User: The target is a CarD-like transcriptional regulator from an unclassified Clostridium: MFLIGDKVVYPMQGTGIVERIENKLFSGKSKEYTIIKILSNNLEIMIPSDKLSDSNLRKISDNSTLEDILFSLEETSSRNKSITAKERYQINSSKMKSGSLKDSAEVVYDLILMNKEKALNTSEKQLFNIAHKYLVQEVSLIKDISEVEAVDFLNLNLN

The starting design is an 86-residue minibinder: SLLDFVLAALDEVRKALGIDEYPAVFVDDDGDTWVIRGGDDPTKVLTVERLDDDTLKITAEDGSFAAVQKKRDGDVTDLDVSSSRN

Co-folded model of the target and the binder:
Amino acid sequence: MFLIGDKVVYPMQGTGIVERIENKLFSGKSKEYTIIKILSNNLEIMIPSDKLSDSNLRKISDNSTLEDILFSLEETSSRNKSITAKERYQINSSKMKSGSLKDSAEVVYDLILMNKEKALNTSEKQLFNIAHKYLVQEVSLIKDISEVEAVDFLNLNLN
Amino acid sequence: SLLDFVLAALDEVRKALGIDEYPAVFVDDDGDTWVIRGGDDPTKVLTVERLDDDTLKITAEDGSFAAVQKKRDGDVTDLDVSSSRN
């Protein structure tokens, strides 16, 4: 259940805020609608509240969850040593579909480590930019800081 | 979900039709209407209807339309777009 002011993540679209919940009349029907603004592109979504619950929309993670994820990254990434760069790319690409904070953080961290050993290719750079963008957006909302500040926070915690 | 599909489809349709700005998009979902829009005064209007679980028809005001189909069942990340103009 979403409430006015809730900070949300829509997988593969970015972060948003629930702006309003109101009854609206469309096509002769009155229903409860949830109105969400996606922050990255300023799209406004006006949708029946019951249709929204069927979507992949989620609330942002809490700060303790973020900190636990960041603390655990070193152990998770060490398991990638035995697979090829192509297999790592496929795994990281698949993680991005889930929209979870943990998966985005793992993708960013893995690509940082790969870049330290050998410069990322074009596809890997594109995947990094996407994963990093989503991670920065959610961290910014979790900590109530600017995206510039979120980038700085992540640099300190991932490098 | 239909929301997941519509959002993915719009990005592909915007690319295919050369639309730089998000239009006002009206979605018919089993008799319920919902809206996606950018800005205060979008210059174009699109109407979306779901033909089946894996297929959308997106129609512009001039009657031009695009069909958007998932390449794999339930996978909104890999879409085919075809269009027809009146």
């Amino acid at each position: 259940m979403f409430l006015i002011g809730d900070k949300v993540v829509y997988p593969m679209q970015g972060t948003g805020i629930v702006e309003r919940i109101e009854n609206k009349l469309f096509s002769g029907k009155s229903k409860e609608y949830t109105i969400i603004k996606i922050l990255s592109n300023n799209l406004e979504i006006m949708i029946p509240s019951d249709k929204l619950s069927d979507s992949n929309l989620r609330k942002i993670s809490d700060n303790s969850t973020l900190e636990d994820i960041l603390f655990s990254l070193e152990e998770t990434s060490s398991r990638n040593k035995s697979i090829t760069a192509k297999e790592r790319y496929q795994i990281n690409s698949s993680k991005m579909k889930s929209g979870s904070l943990k998966d985005s953080a793992e993708v960013v961290y893995d690509l940082i480590l790969m870049n330290k050993e050998k410069a990322l290719n074009t596809s890997e750079k594109q995947l990094f930019n996407i994963a990093h963008k989503y991670l920065v957006q959610e961290v910014s909302l979790i900590k109530d800081i600017s995206e510039v500040e979120a980038v700085d926070f992540l640099n300190l915690n991932l490098n | 979900s239909l929301l997941d599909f519509v959002l993915a489809a719009l990005d592909e349709v915007r690319k295919a039709l050369g639309i730089d700005e998000y239009p006002a998009v009206f979605v018919d979902d089993d008799g319920d209407t919902w809206v996606i829009r950018g800005g205060d005064d979008p210059t174009k209007v699109l109407t979306v209807e779901r033909l089946d679980d894996d297929t959308l028809k997106i129609t512009a005001e001039d009657g031009s339309f695009a069909a958007v189909q998932k390449k794999r069942d339930g996978d909104v990340t890999d879409l085919d777009v075809s269009s027809s103009r009146n």

Where do they meet?

Reply: The binder's strand 2 pairs with the target strand carrying Glu44 and Met46, helix 1 rests against target Tyr10, and binder aspartates face target Lys31 and Lys51. All structures and outcomes here are predictions, with no measured affinities behind them. The starting design is the template until a mutant beats it.

User: How does Tyr22→Phe/Asp29→Ala/Asp75→Asn rank against the template?

Reply: Far below it in predicted binding. In the template, Tyr22 on strand 1 touches target Leu43, loop residue Asp29 pairs with target Lys51, and Asp75 on strand 6 grazes target Lys97. The mutant cannot be placed reliably, so blaming the lost negative charges is only a guess.

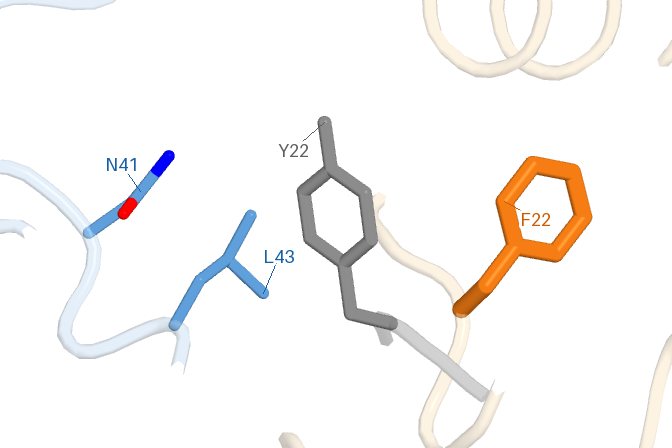
Tyr22→Phe overlaid on the template's pose near target Asn41 and Leu43, with the old side chain gray, the new orange and target residues blue. Here and below, any dashes link polar atoms that lie close in one sampled model; the text goes by what most predictions agree on, which may be fewer bonds.

User: Does the binder attach better after Val27→Lys/Thr77→Ser?

Reply: No, it is predicted to attach less well. Lys27 on strand 1 only brushes target Ser27. On strand 6, serine lacks threonine's methyl and gives up most of its contact with target Lys97, which may contribute.

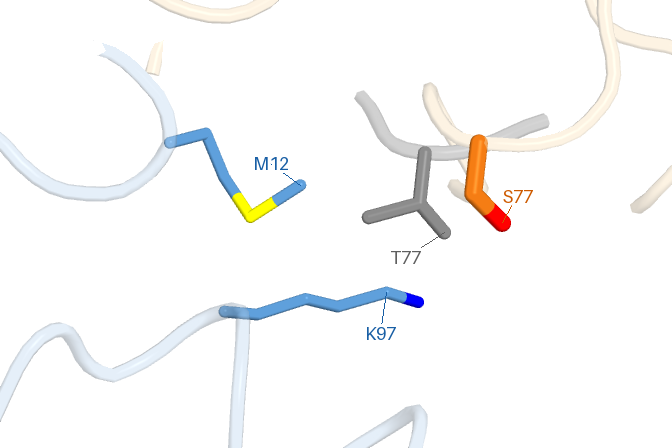
Thr77→Ser beside target Met12 and Lys97.

User: Does Val27→Lys/Gly38→Arg improve binding?

Reply: No, predicted binding is far worse. Arg38 on strand 2 lies against target Leu43, which glycine hardly reached, but binder Tyr22 leaves that leucine and Thr77 leaves target Lys97. Neither change can be singled out.

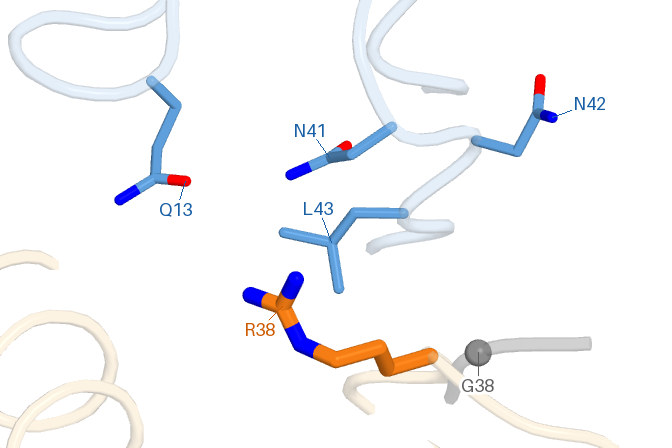
Gly38→Arg near target Asn42 and Leu43.

User: Is Leu3→Ile/Asp30→Glu/Trp34→Tyr stronger, weaker or unchanged?

Reply: Much weaker, as modelled. On helix 1, Ile3 keeps target Tyr10 but loses Ile47, perhaps because isoleucine branches closer to the backbone. Tyr34 on strand 2 preserves tryptophan's contacts with target Ile47 and Pro48, and loop position 30 makes no lasting contact either way.

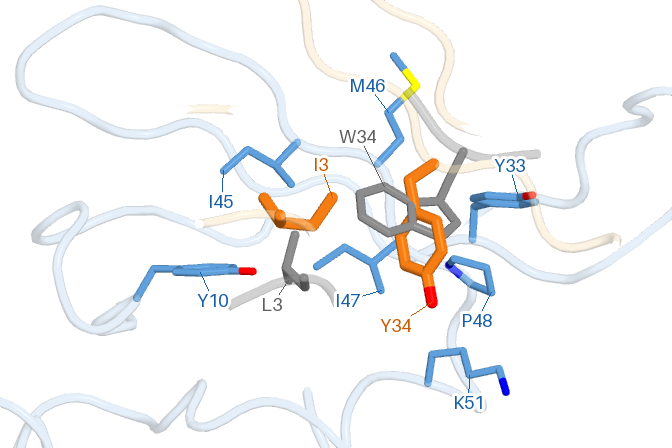
Leu3→Ile and Trp34→Tyr around target Tyr10, Ile47 and Pro48.

User: Where does Ser1→Arg/Asp29→Asn/Asp75→Glu rank?

Reply: Far below the template, by prediction, with no trustworthy placement. The template's N-terminal Ser1 touches target Ser55. Again the binder gives up Asp29, the partner of target Lys51, but the accompanying changes leave the cause open.

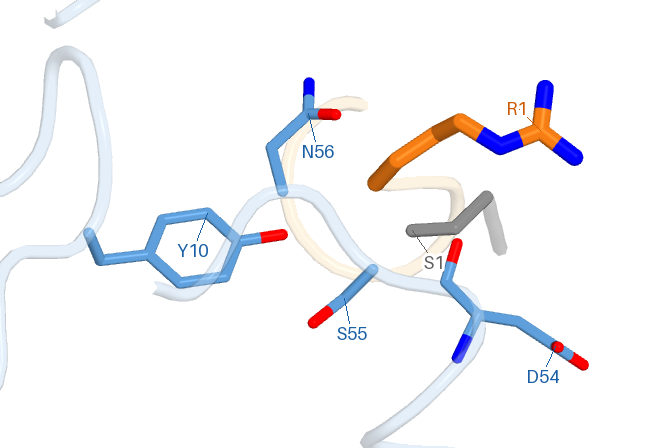
Ser1→Arg overlaid on the template's pose near target Ser55 and Asn56.

User: Does Pro23→Lys/Val27→Lys/Arg50→Gln attach better?

Reply: Yes, it is predicted to, and it becomes the template. Position 23 on strand 1 and position 50 on strand 3 make no lasting target contact, and Lys27 just grazes target Ser27. Binder Asp28 and Trp34 gain target Lys51, but they also do so in the earlier, poorer Lys27 mutants, so contacts do not explain the gain.

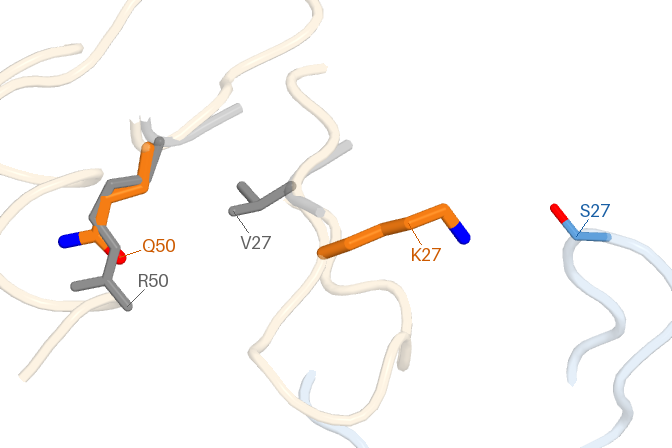
Val27→Lys and Arg50→Gln, with the old binder overlaid on the new pose and target Ser27 drawn.

User: Does Asp4→Phe/Asp32→Gly/Asp75→Arg improve binding?

Reply: No, computed binding is far worse. Phe4 on helix 1 trades hydrogen bonds to target Tyr10 and Asn56 for contact with Met12. Gly32 on strand 2 forfeits salt bridges to target Lys29, Lys31 and Lys51, and Arg75 loses the one to target Lys97. These lysines probably favor acidic partners.

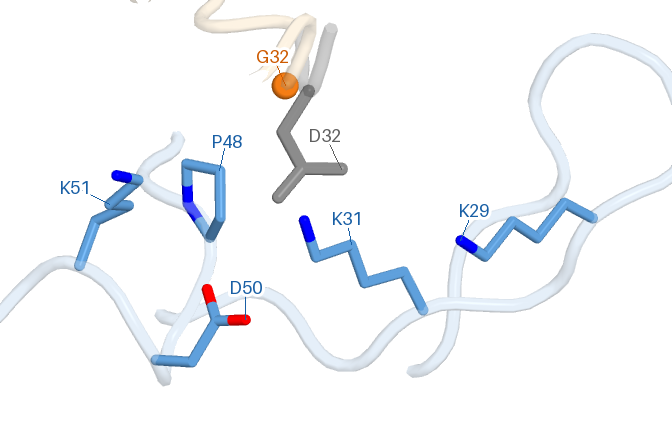
Asp32→Gly among target Lys29, Lys31 and Lys51.

User: Is Asp20→Thr/Thr43→Ser stronger, weaker or unchanged?

Reply: Essentially unchanged in the prediction, so the template stays. Both binder positions lie in loops without lasting target contact, which plausibly explains the tolerance.

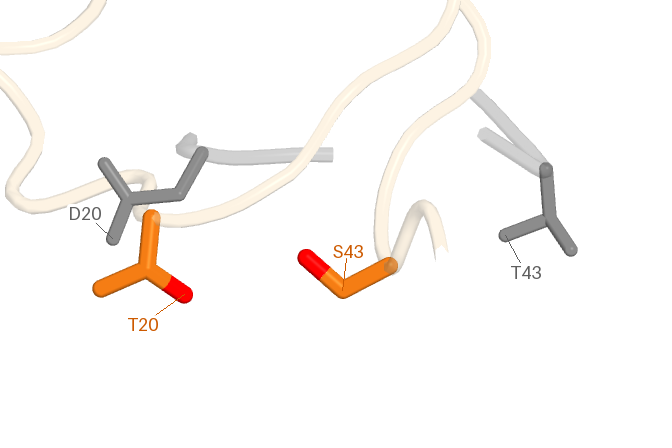
Asp20→Thr and Thr43→Ser, with no target residue near enough to draw.

User: How does Asp4→Glu/Thr33→Gly/Asp75→Phe rank?

Reply: Below the template in predicted binding. The longer Glu4 keeps the hydrogen bond to target Asn56 but not to Tyr10. Gly33 on strand 2 retains its backbone bond to target Tyr33 but has no side chain to cover Phe26. Uncharged Phe75 cannot pair with target Lys97. Any of these losses could matter.

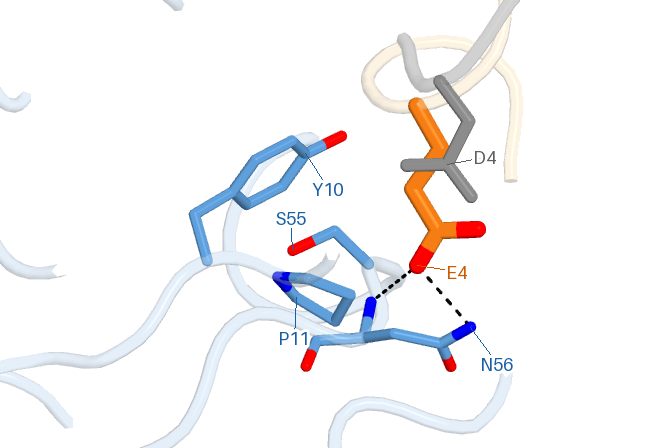
Asp4→Glu near target Tyr10 and Asn56.

User: Does the binder attach better after Leu3→Ile/Leu7→Met?

Reply: No, less well, as modelled. Ile3 swaps target Ile45 for Ser55, while Met7, a helical turn along, keeps target Gln13 and Ile45 but loses Tyr10. Leucine's shape seems to fit this largely hydrophobic patch better, at one position or both.

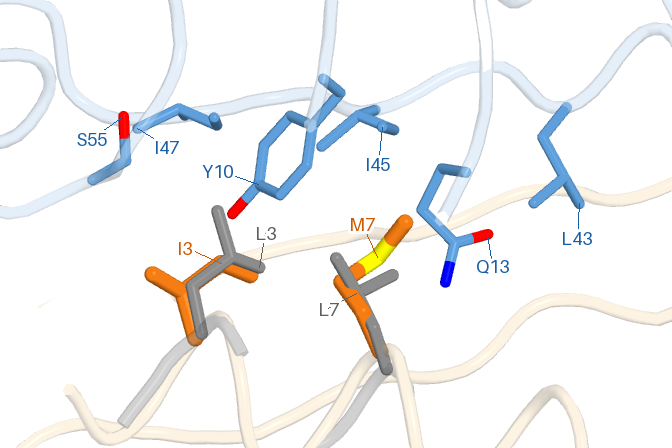
Leu3→Ile and Leu7→Met near target Tyr10, Gln13 and Ile45.

User: Does Leu3→Val/Asp28→Glu/Asp30→Glu improve binding?

Reply: No, it is predicted to be far worse. The shorter Val3 loses target Ile45. Glu28 on strand 1 keeps the salt bridge to target Lys51, whereas Glu30 drops it, so the same charge does not guarantee the same contact.

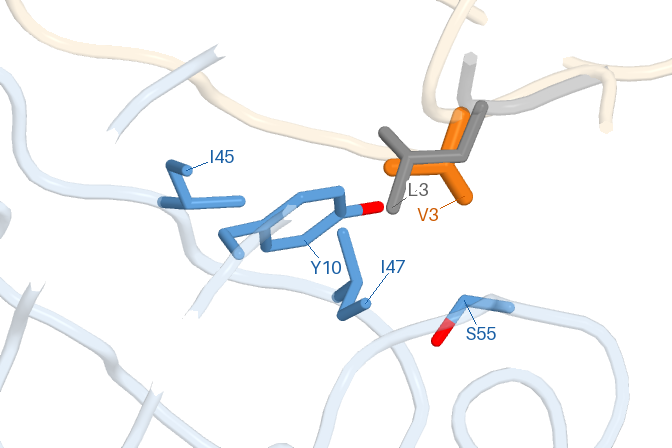
Leu3→Val near target Tyr10 and Ile45.

User: Is Asp4→Glu/Asp30→Glu/Asp32→Asn stronger, weaker or unchanged?

Reply: Much weaker, by prediction. Glu4 loses the hydrogen bonds to target Tyr10 and Asn56, though here Glu30 holds target Lys51. Neutral Asn32 hydrogen-bonds to target Lys31 but cannot form aspartate's salt bridges, a likely cost.

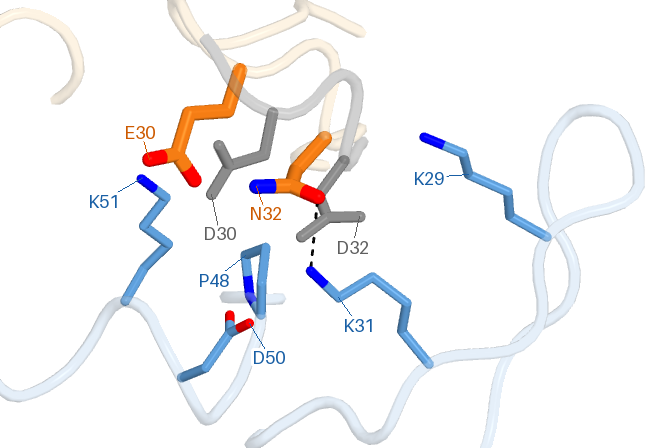
Asp30→Glu and Asp32→Asn near target Lys29, Lys31 and Lys51.

User: Where does Lys27→Val/Trp34→Tyr/Lys44→Asn rank?

Reply: About level with the template in the prediction, so it is not kept. Tyr34 covers target Ile47, Pro48 and Lys51 as tryptophan does, suggesting either ring serves. Val27 gives up only a glancing contact with target Ser27, and binder position 44 on strand 3 has no lasting one.

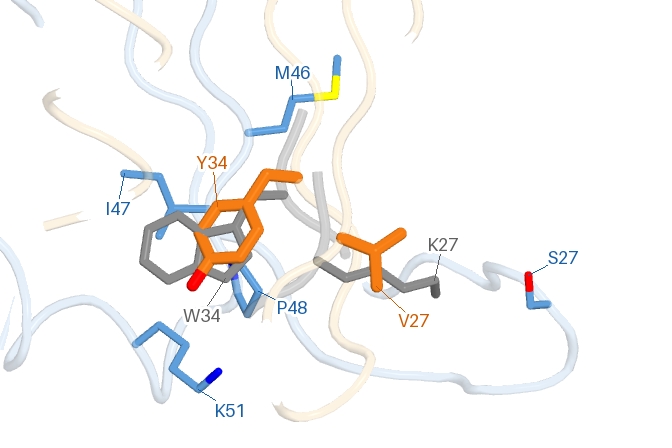
Lys27→Val and Trp34→Tyr near target Ser27, Ile47, Pro48 and Lys51.

User: Does Leu3→Phe/Ile36→Leu/Arg37→Leu attach better?

Reply: No, it is expected to attach far less well. Phe3 keeps target Tyr10 and Ile45, but binder Leu7 loses Ile45, possibly through crowding. On strand 2, Leu36 shifts from target Leu43 to Ile45, and Leu37 keeps the backbone bond to target Glu44 but loses the salt bridge.

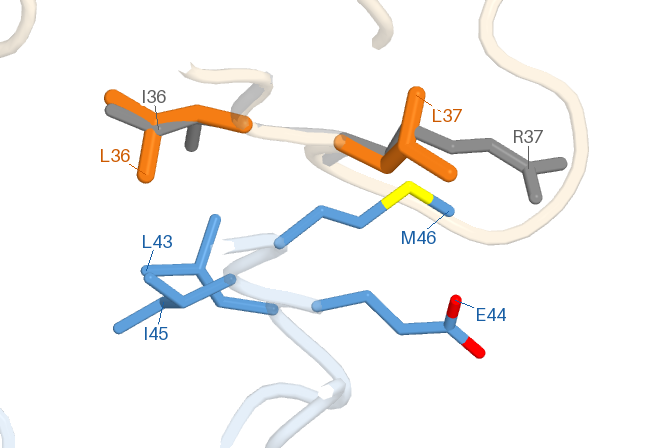
Ile36→Leu and Arg37→Leu along target Leu43, Glu44 and Ile45.

User: Does Trp34→Tyr/Gly38→Arg improve binding?

Reply: Yes, predicted binding improves, and this becomes the template. Tyr34 keeps tryptophan's contacts, Arg38 lies against target Leu43, and binder Gly39 gains a backbone bond to target Asn42, apparently extending the strand pairing. Binder Leu3 regains target Ile47, while Asp4 loses target Asn56. Both changes also appear in poorer mutants, so any benefit seems to depend on context.

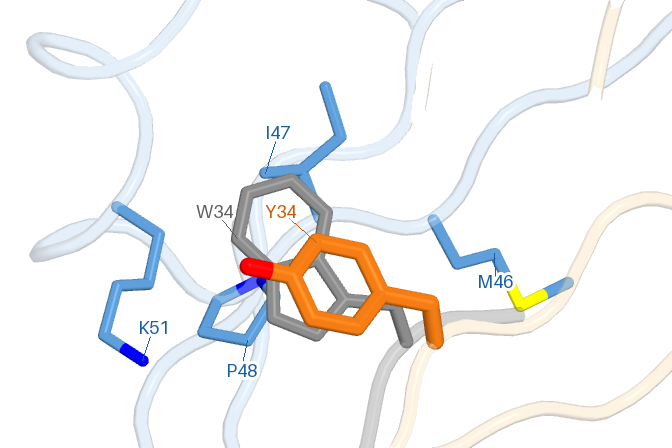
Trp34→Tyr against target Ile47, Pro48 and Lys51.

User: Is Tyr22→Phe/Val25→Thr/Thr33→Pro stronger, weaker or unchanged?

Reply: About unchanged, as computed, so the template stays. Phe22 sits closer against target Leu43, and Thr25 on strand 1 makes no lasting contact. Pro33 keeps both the contact with target Phe26 and the backbone bond to target Tyr33, its ring apparently standing in for threonine's side chain.

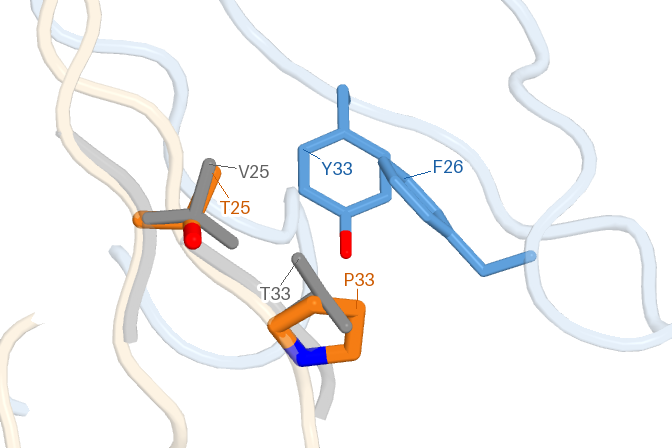
Val25→Thr and Thr33→Pro, with target Phe26 and Tyr33.

User: How does Asp28→Val/Ile36→Ser/Arg37→Ser rank?

Reply: Far below the template in predicted binding. Val28 loses the salt bridge to target Lys51, and small, polar Ser36 scarcely reaches target Leu43. Ser37 keeps only its backbone bond to target Glu44, suggesting strand pairing needs side-chain support.

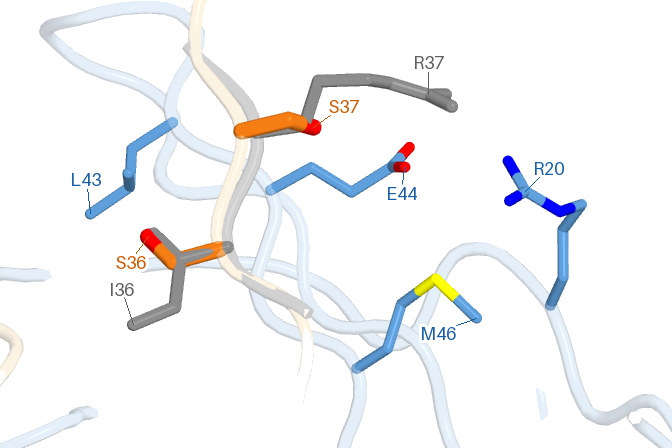
Ile36→Ser and Arg37→Ser near target Leu43 and Glu44.

User: Which design is best overall?

Reply: The one carrying Pro23→Lys/Val27→Lys/Trp34→Tyr/Gly38→Arg/Arg50→Gln, with a confidently modelled interface and predicted binding far above the start: SLLDFVLAALDEVRKALGIDEYKAVFKDDDGDTYVIRRGDDPTKVLTVEQLDDDTLKITAEDGSFAAVQKKRDGDVTDLDVSSSRN

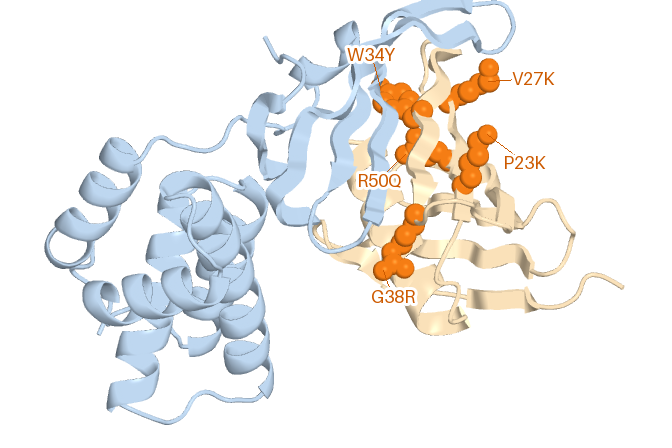
The final complex, with the target pale blue, the binder pale orange and the changed side chains as orange spheres.

User: What does this target want from a binder?

Reply: The predictions favor a strand paired along target Asn42 to Met46. On that binder strand, they favor threonine or proline at 33 against target Phe26, an aromatic ring at 34 over target Ile47 and Pro48, and Val35 and Ile36 against target Met46 and Leu43. Arg37 pairs with target Glu44, and Arg38 suits the final background.

They also favor binder Leu3 and Leu7 on the patch around target Tyr10 and Ile45, with binder Asp4 hydrogen-bonding to that tyrosine. Binder aspartates at 28, 30 and 32 face target Lys51, with Asp32 also reaching target Lys29 and Lys31, and binder Asp75 meets target Lys97.

Since changes come in groups, individual roles remain inferences. Still, the predictions argue against neutralizing or lengthening these aspartates, replacing the helix leucines, or stripping side chains from the paired strand.